The target is spore coat protein Z from Psychrobacillus insolitus.

Target sequence: MNAMKNSICEALHELKIFQDILTDYPNKYFGNLLSKIIDINTIPFSLITMSGGHMSQFDMEEDFETSYFRIESVDRTKGHVVISLLRPLDLEGNITNSRGHLFRLEKTDKIKTIDVSLISAVQPLTIELLKRNIIIEPKW

Starting minibinder sequence: PSNKERVLELFRSYLEYMLKKLKEEKDISAEQLSRATKIQQRLSNKLKKFGDKEIDKLLDEIEEVLKEAEEKLNN

Folding the sequences together gives this model.
């Protein structure tokens, strides 16, 4: 249990570091080359629960469910992970929880705190989704 | 696979994609080149601790493409 909690926190911490490096903080006037590649500042991932399924979170205000997250912070002392919800959309702009129909992941300001003890694994999105140029767009 | 390995697979995938896109870009601006160079250096500094041969190779290939782009820009 403690070794698993350390493994999860460590993986998410490394993911956060990688995500932060991809964010071009010193020059904020224009997108950088990497923003054309991977929709800057977000690396989407899913979490696997102790029962083996993808963790879902529900947002009551906008009435949607998602298993796609952005890492916001990791508190190793309390064993908490703060994530934001990504809205999963198909080609028509409708919510989809089918990976086969996934066309876009929209950033939201919806924050959740997850107890690491509920997590068995971190599942980053596969390269196939990157090849399809899944768009991660907060807005224009 | 362990959580560490899953994260390393993600890093390899992003680096492969990044390398592909840099090779496809015909006209990198001086600003884009400066940004890409800083990102490559930061990634190299942070990721070398993993001792992953493929990550190191991909980072070296990205650096090489950026140096070639710099030479074109300066000639």
């Amino acid at each position: 249990m403690n070794a698993m909690k350390n493994s999860i926190c460590e993986a998410l911490h490394e993911l956060k570091i990688f995500q932060d490096i991809l964010t071009d903080y010193p020059n904020k006037y224009f997108g950088n080359l990497l923003s054309k590649i991977i929709d800057i500042n977000t690396i989407p991932f899913s979490l696997i629960t102790m029962s083996g399924g993808h963790m879902s979170q529900f947002d009551m205000e906008e009435d949607f469910e998602t298993s796609y997250f952005r890492i916001e912070s990791v508190d190793r002392t309390k064993g908490h992970v703060v994530i934001s919800l990504l809205r999963p959309l198909d080609l028509e702009g409708n919510i989809t929880n089918s990976r086969g129909h996934l066309f876009r992941l929209e950033k939201t300001d919806k924050i959740k705190t997850i107890d690491v003890s509920l997590i068995s694994a971190v599942q980053p999105l596969t390269i196939e989704l990157l090849k399809r140029n899944i768009i991660i767009e907060p807005k224009w | 696979p362990s959580n560490k390995e899953r994260v390393l697979e993600l890093f390899r995938s992003y680096l492969e994609y990044m390398l592909k896109k840099l090779k496809e870009e015909k006209d990198i601006s001086a600003e884009q080149l400066s940004r890409a160079t800083k990102i490559q250096q930061r990634l190299s500094n942070k990721l070398k601790k993993f001792g992953d041969k493929e990550i190191d190779k991909l980072l070296d290939e990205i650096e090489e493409v950026l140096k070639e782009a710099e030479e074109k820009l300066n000639n």

All structures and binding effects here are computed rather than measured, and they may be mistaken.

What happens when the binder takes the mutation F50L, in its second helix?

Prediction: The modelled interface deteriorates sharply. Binder Phe50 rests against target Glu14, whereas the leucine variant cannot be placed reliably on the target. The broad ring may give support that a branched side chain cannot, though there are no new contacts to confirm this.

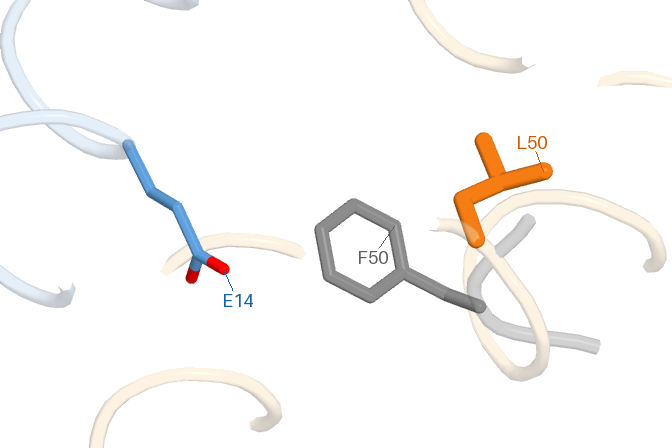
F50L beside target Glu14, with the old side chain in gray, the new one in orange and the target in blue. Here and below, any dashes link polar atoms that lie close in one sampled model; the description keeps to bonds found in a majority of the models.

Does it matter if K38R exchanges one positive side chain for another in the same helix?

Prediction: The modelled interface improves. Binder Lys38 has no steady partner on the target, while arginine just reaches target Asp24. Its guanidinium group suits a carboxylate, although so faint a contact is only a tentative explanation. K38R joins the parent sequence, the best design so far, on which each trial builds.

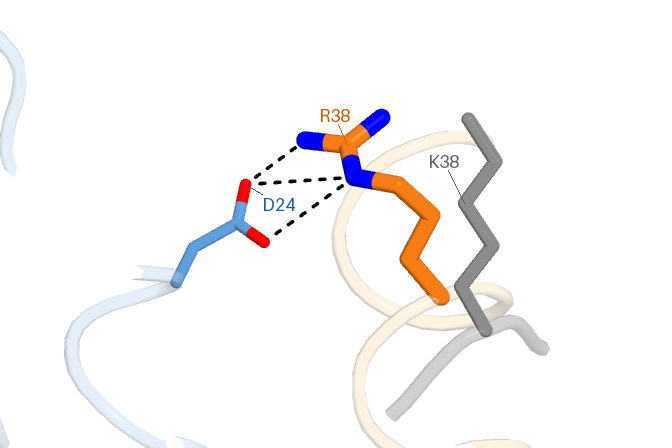
K38R with target Asp24.

How does a larger ring, F11W, fare in the binder's first helix?

Prediction: It is expected to be strongly deleterious. Binder Phe11 lies against target Glu14 and Phe18, and tryptophan keeps only Phe18. Binder Val7 and Lys46 pick up target Glu14, but binder Asn3, Leu10 and Lys49 lose their links to target Ser7, Ile43 and Glu14, respectively. The bulky indole seems to unsettle its surroundings.

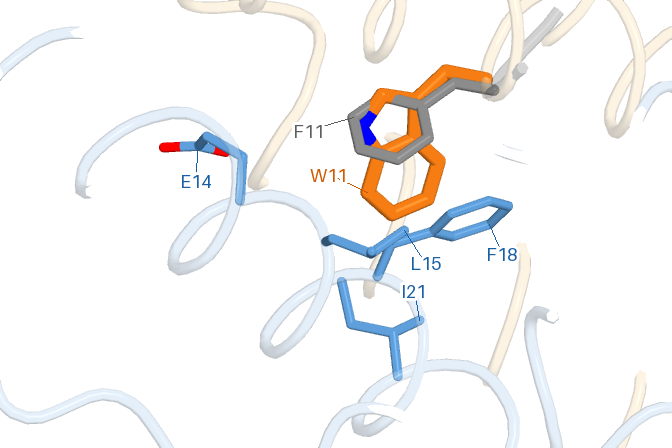
F11W with target Glu14, Leu15, Phe18 and Ile21.

What about L22S, which puts a small polar residue late in the first helix?

Prediction: The modelled interface deteriorates. Binder Leu22 touches target Ile37. With serine the binder shifts, and this residue instead meets target Tyr29 and Phe30, making a backbone hydrogen bond to Tyr29. Binder Arg42 gains target Tyr25, but the salt bridge from binder Lys49 to target Glu14 breaks. The new contacts apparently do not repay the losses.

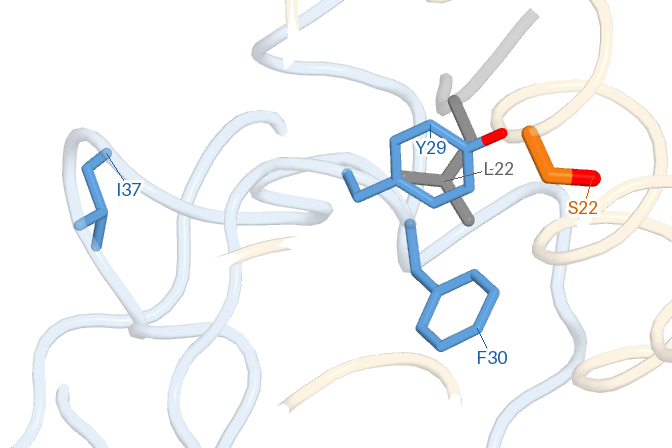
L22S with target Tyr29, Phe30 and Ile37.

What follows when R6N shortens a side chain early in the first helix?

Prediction: This mutation is predicted to be deleterious. Binder Arg6 grazes the target strand from Ala121 to Pro124, while asparagine settles against Pro124 alone. Arginine's reach along that strand may be useful even when each contact is light.

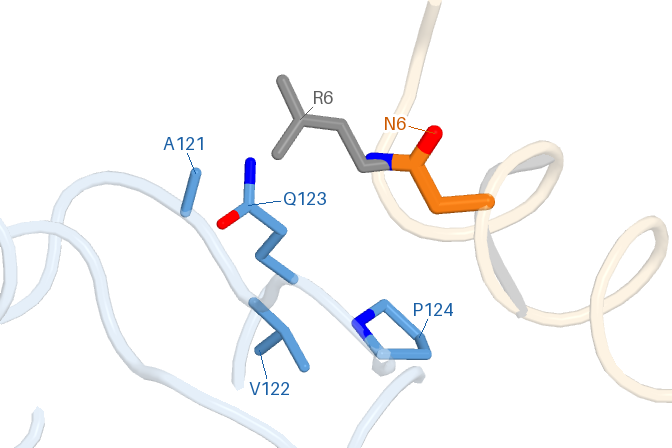
R6N with target Ala121, Val122, Gln123 and Pro124.

Suppose binder position 50 keeps its ring and gains a hydroxyl: what does F50Y do?

Prediction: The modelled interface deteriorates. Tyrosine still leans on target Glu14 and even adds a hydrogen bond to it, so the contacts alone do not explain the result. One possibility is that stripping water from the two polar groups costs more than their bond returns.

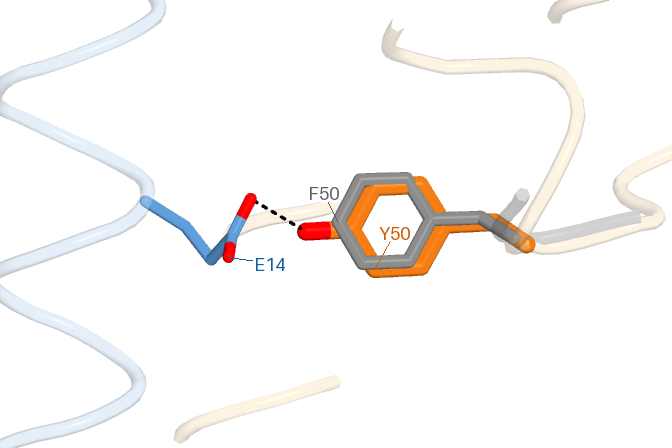
F50Y with target Glu14.

And if a hydroxyl is removed, by Y14F in the first helix?

Prediction: The change is predicted to be deleterious. Both rings contact target Phe18, Leu22 and Ile40, but phenylalanine gives up target Ile43 and Leu130 while gaining Ile38. In this parent sequence, the hydroxyl may help set how the ring sits in the hydrophobic patch.

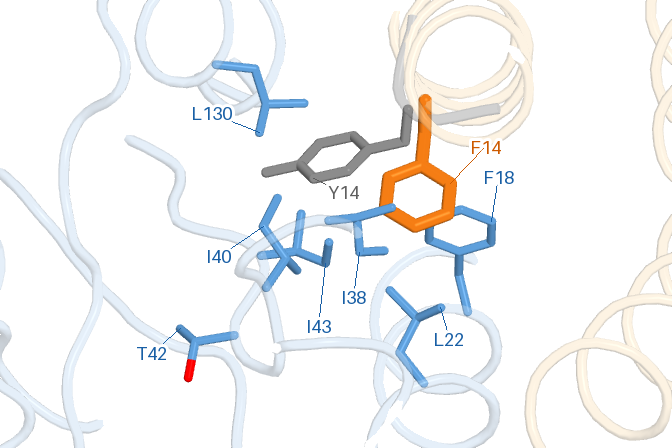
Y14F among target Phe18, Leu22, Ile38, Ile40, Ile43 and Leu130.

What comes of L10S, which trades a hydrophobic residue in the first helix for a small polar one?

Prediction: The mutation is predicted to be beneficial. Binder Leu10 touches target Ile43 and Pro124, and serine retains only Pro124. Elsewhere, however, binder Phe11 gains target Leu15, binder Tyr14 forms a hydrogen bond to the backbone of target Ile40, and binder Glu25 reaches target Ile37. A smaller residue plausibly lets its neighbours seat better. L10S joins K38R in the parent sequence.

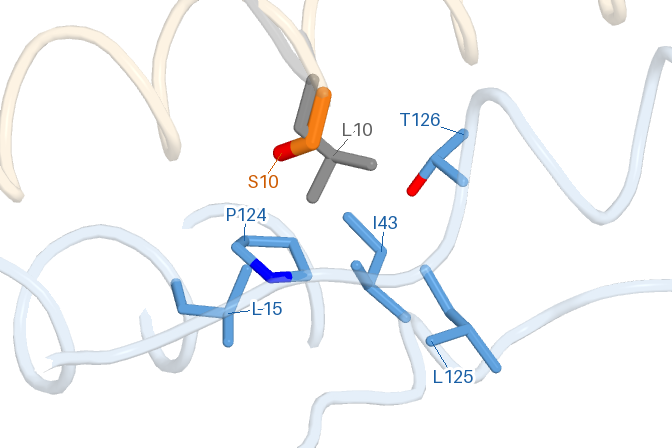
L10S with target Leu15, Ile43, Pro124, Leu125 and Thr126.

How does the second helix respond to R42I?

Prediction: The modelled interface deteriorates severely. Binder Arg42 lies against target Ile21, which might seem a natural partner for isoleucine, yet the variant yields no trustworthy bound arrangement. Lost reach, lost charge or isoleucine's weaker preference for helices could each contribute.

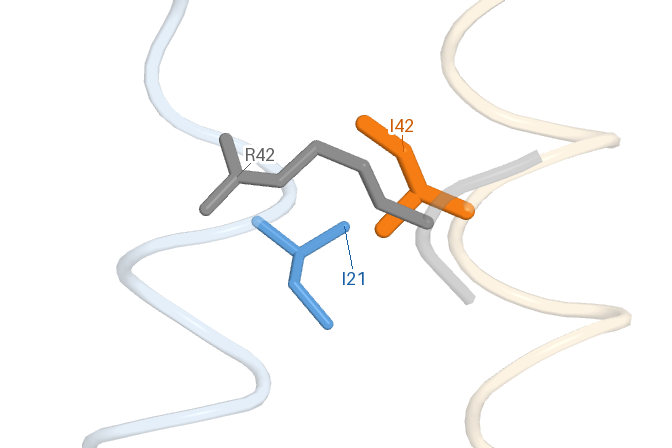
R42I with target Ile21.

What does a smaller, more polar ring do at binder position 11, as in F11H?

Prediction: Histidine is predicted to be highly deleterious. Binder Phe11 now nestles among target Glu14, Leu15, Phe18 and Ile43, and with histidine the binder's placement becomes uncertain. Together with the tryptophan trial, this suggests that the site selects for both the size and the nonpolar character of phenylalanine.

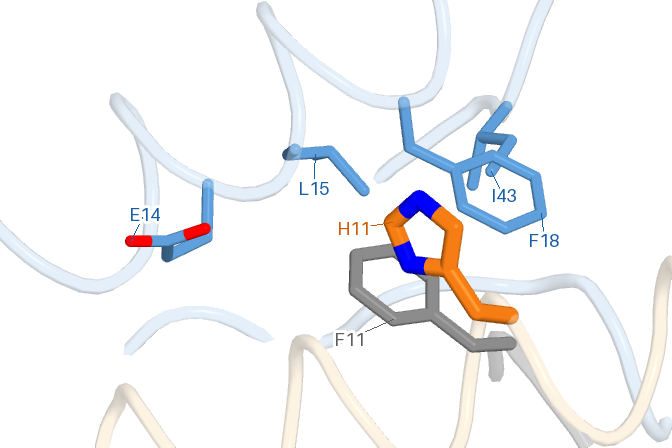
F11H laid onto the earlier design's pose, with target Glu14, Leu15, Phe18 and Ile43.

What if L43Q introduces an amide into the second helix?

Prediction: The modelled interface deteriorates greatly. Binder Leu43 covers target Phe18 and Ile21, whereas glutamine meets Ile21 and Tyr25 as the binder shifts. Binder Lys4 and Val7 find new contacts, but the hydrogen bonds from binder Asn3 and Arg6 to target Ser7 and Val122 disappear, and binder Phe11 leaves target Glu14. A polar amide is probably a poor partner for the ring of target Phe18.

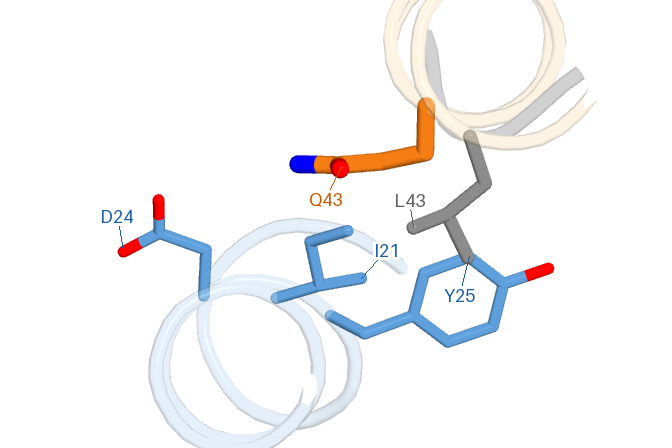
L43Q with target Ile21, Asp24 and Tyr25, the old binder laid onto the new pose.

Where does L15F, adding an aromatic ring to the first helix, take the design?

Prediction: The effect is predicted to be strongly deleterious. Binder Leu15 only brushes target Phe18. Phenylalanine engages it more fully, and binder Tyr17 gains target Glu128, but binder Leu47 loses its own contact with Phe18. The new ring may crowd out a better-placed neighbour.

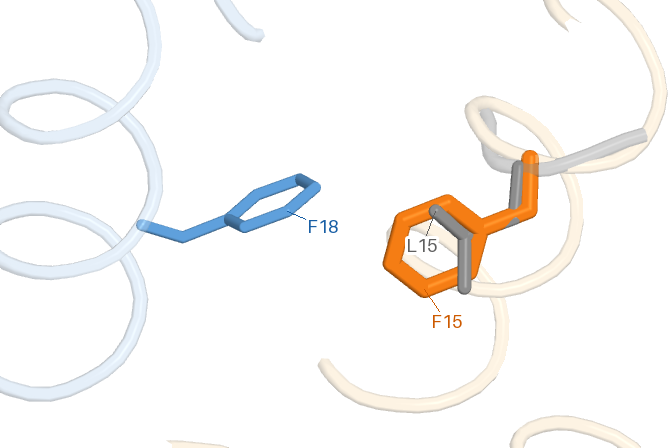
L15F with target Phe18.

What is the effect of a positive charge in the second helix, introduced by L47K?

Prediction: The modelled interface deteriorates markedly. Binder Leu47 sits against target Phe18, while lysine finds no lasting partner. The binder shifts, bringing its Val7 onto target Glu14 and Phe18, and it sheds the same Asn3, Arg6 and Phe11 contacts as with L43Q. Both trials suggest that target Phe18 needs nonpolar surroundings.

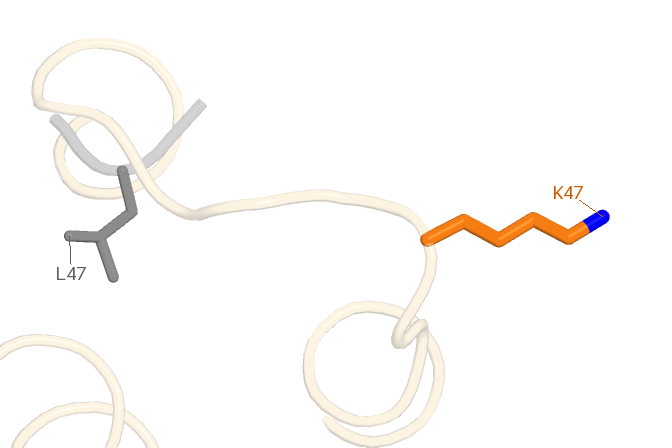
L47K, with the old binder laid onto the new pose and no target residue near enough to draw.

How does Y14F behave now that the parent sequence carries Ser10?

Prediction: This time it is predicted to be neutral. The hydrogen bond to the backbone of target Ile40 goes, but the ring keeps target Phe18, Leu22 and Ile40 and adds Ile38 and Ile127, while binder Tyr17 gains target Lys131. The extra packing may offset the lost bond, a reminder that a mutation's effect depends on its background. The parent sequence keeps Tyr14.

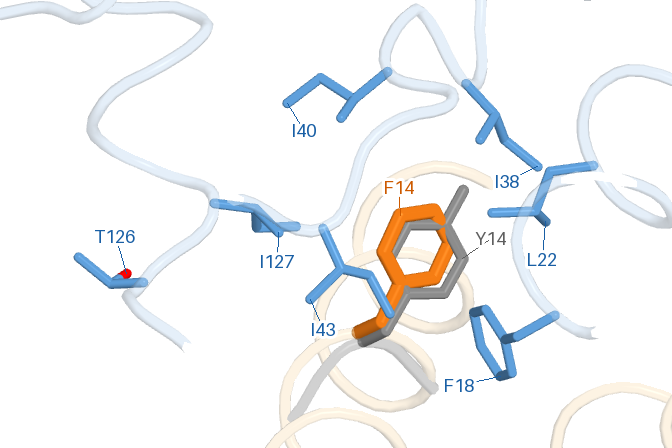
Y14F among target Phe18, Leu22, Ile38, Ile40, Ile43 and Ile127.

What happens when K4M removes a charge near the start of the first helix?

Prediction: The modelled interface improves. Binder Lys4 makes no persistent contact, but methionine lies across target Glu10, Ala11 and Glu14. Binder Ser10 also gains target Ile43, and binder Tyr17 gains target Lys131. Although the patch is acidic, the alanine and the carbon stems of the glutamates seem to offer a surface for a flexible nonpolar chain. K4M is carried forward.

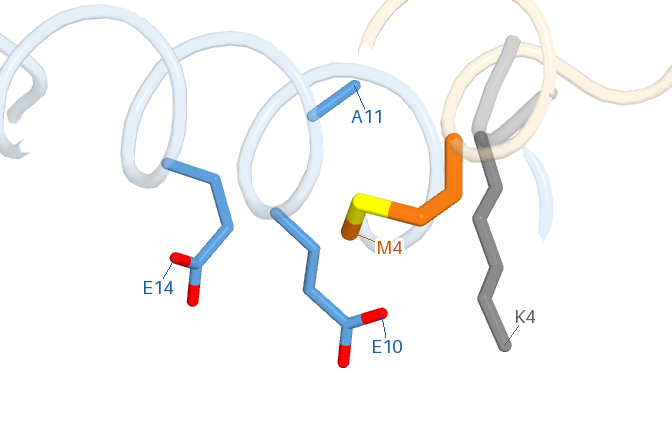
K4M with target Glu10, Ala11 and Glu14.

What if R38K returns lysine to the second helix?

Prediction: The modelled interface is essentially unchanged. Binder Arg38 by now forms a salt bridge with target Asp24, which lysine does not maintain. Meanwhile binder Tyr17 and Leu22 gain target Ile38, and Tyr17 hydrogen bonds to the backbone of target Ile40. These gains may compensate, so arginine's earlier advantage appears to depend on context. Arg38 stays in the parent sequence.

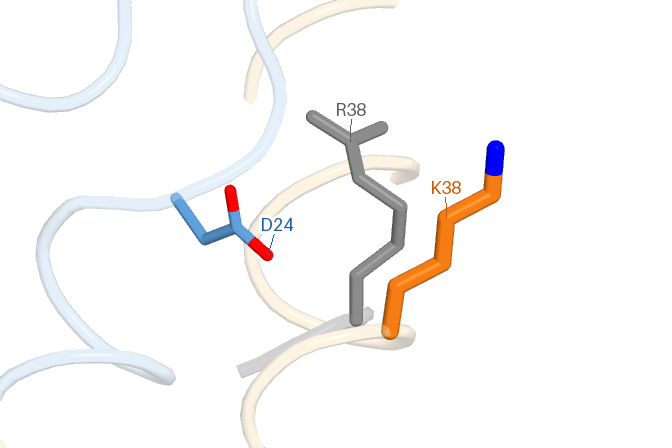
R38K with target Asp24.

The best design overall combines K4M, L10S and K38R. Its modelled interface is far better than that of the starting design and is predicted with confidence.

Final sequence: PSNMERVLESFRSYLEYMLKKLKEEKDISAEQLSRATRIQQRLSNKLKKFGDKEIDKLLDEIEEVLKEAEEKLNN

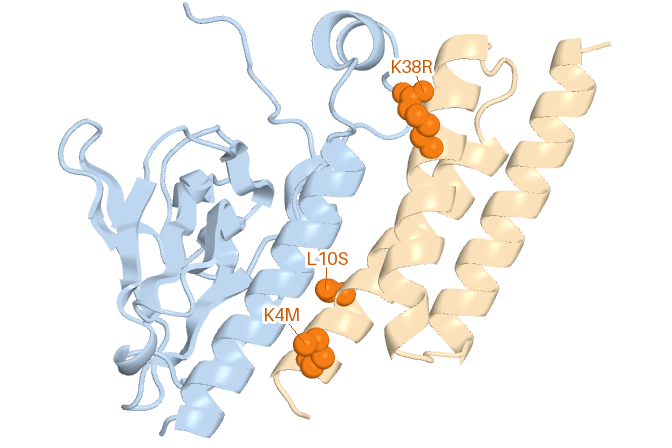
The whole final complex, with the target in pale blue, the binder in pale orange and the side chains changed by K4M, L10S and K38R as orange spheres.

What, then, does this target want from a binder? The predictions favor a closely fitted nonpolar core around target Phe18, built from binder Phe11, Leu43 and Leu47. An aromatic ring at binder position 14 extends that core toward target Leu22 and Ile40, with tyrosine matching or beating phenylalanine. Beside target Glu14, they favor methionine at binder position 4 and phenylalanine at 50, and near target Pro124 they prefer a small serine to leucine at position 10.

Around this core, the predictions favor long arginine side chains: binder Arg6 along the target strand at Val122, Arg42 by target Ile21 and Asp24, and, less consistently, Arg38 by that same aspartate. They disfavor polar or charged replacements at binder positions 11, 22, 43 and 47, extra bulk at 11 and 15, shorter uncharged residues at 6 and 42, and either leucine or tyrosine in place of Phe50.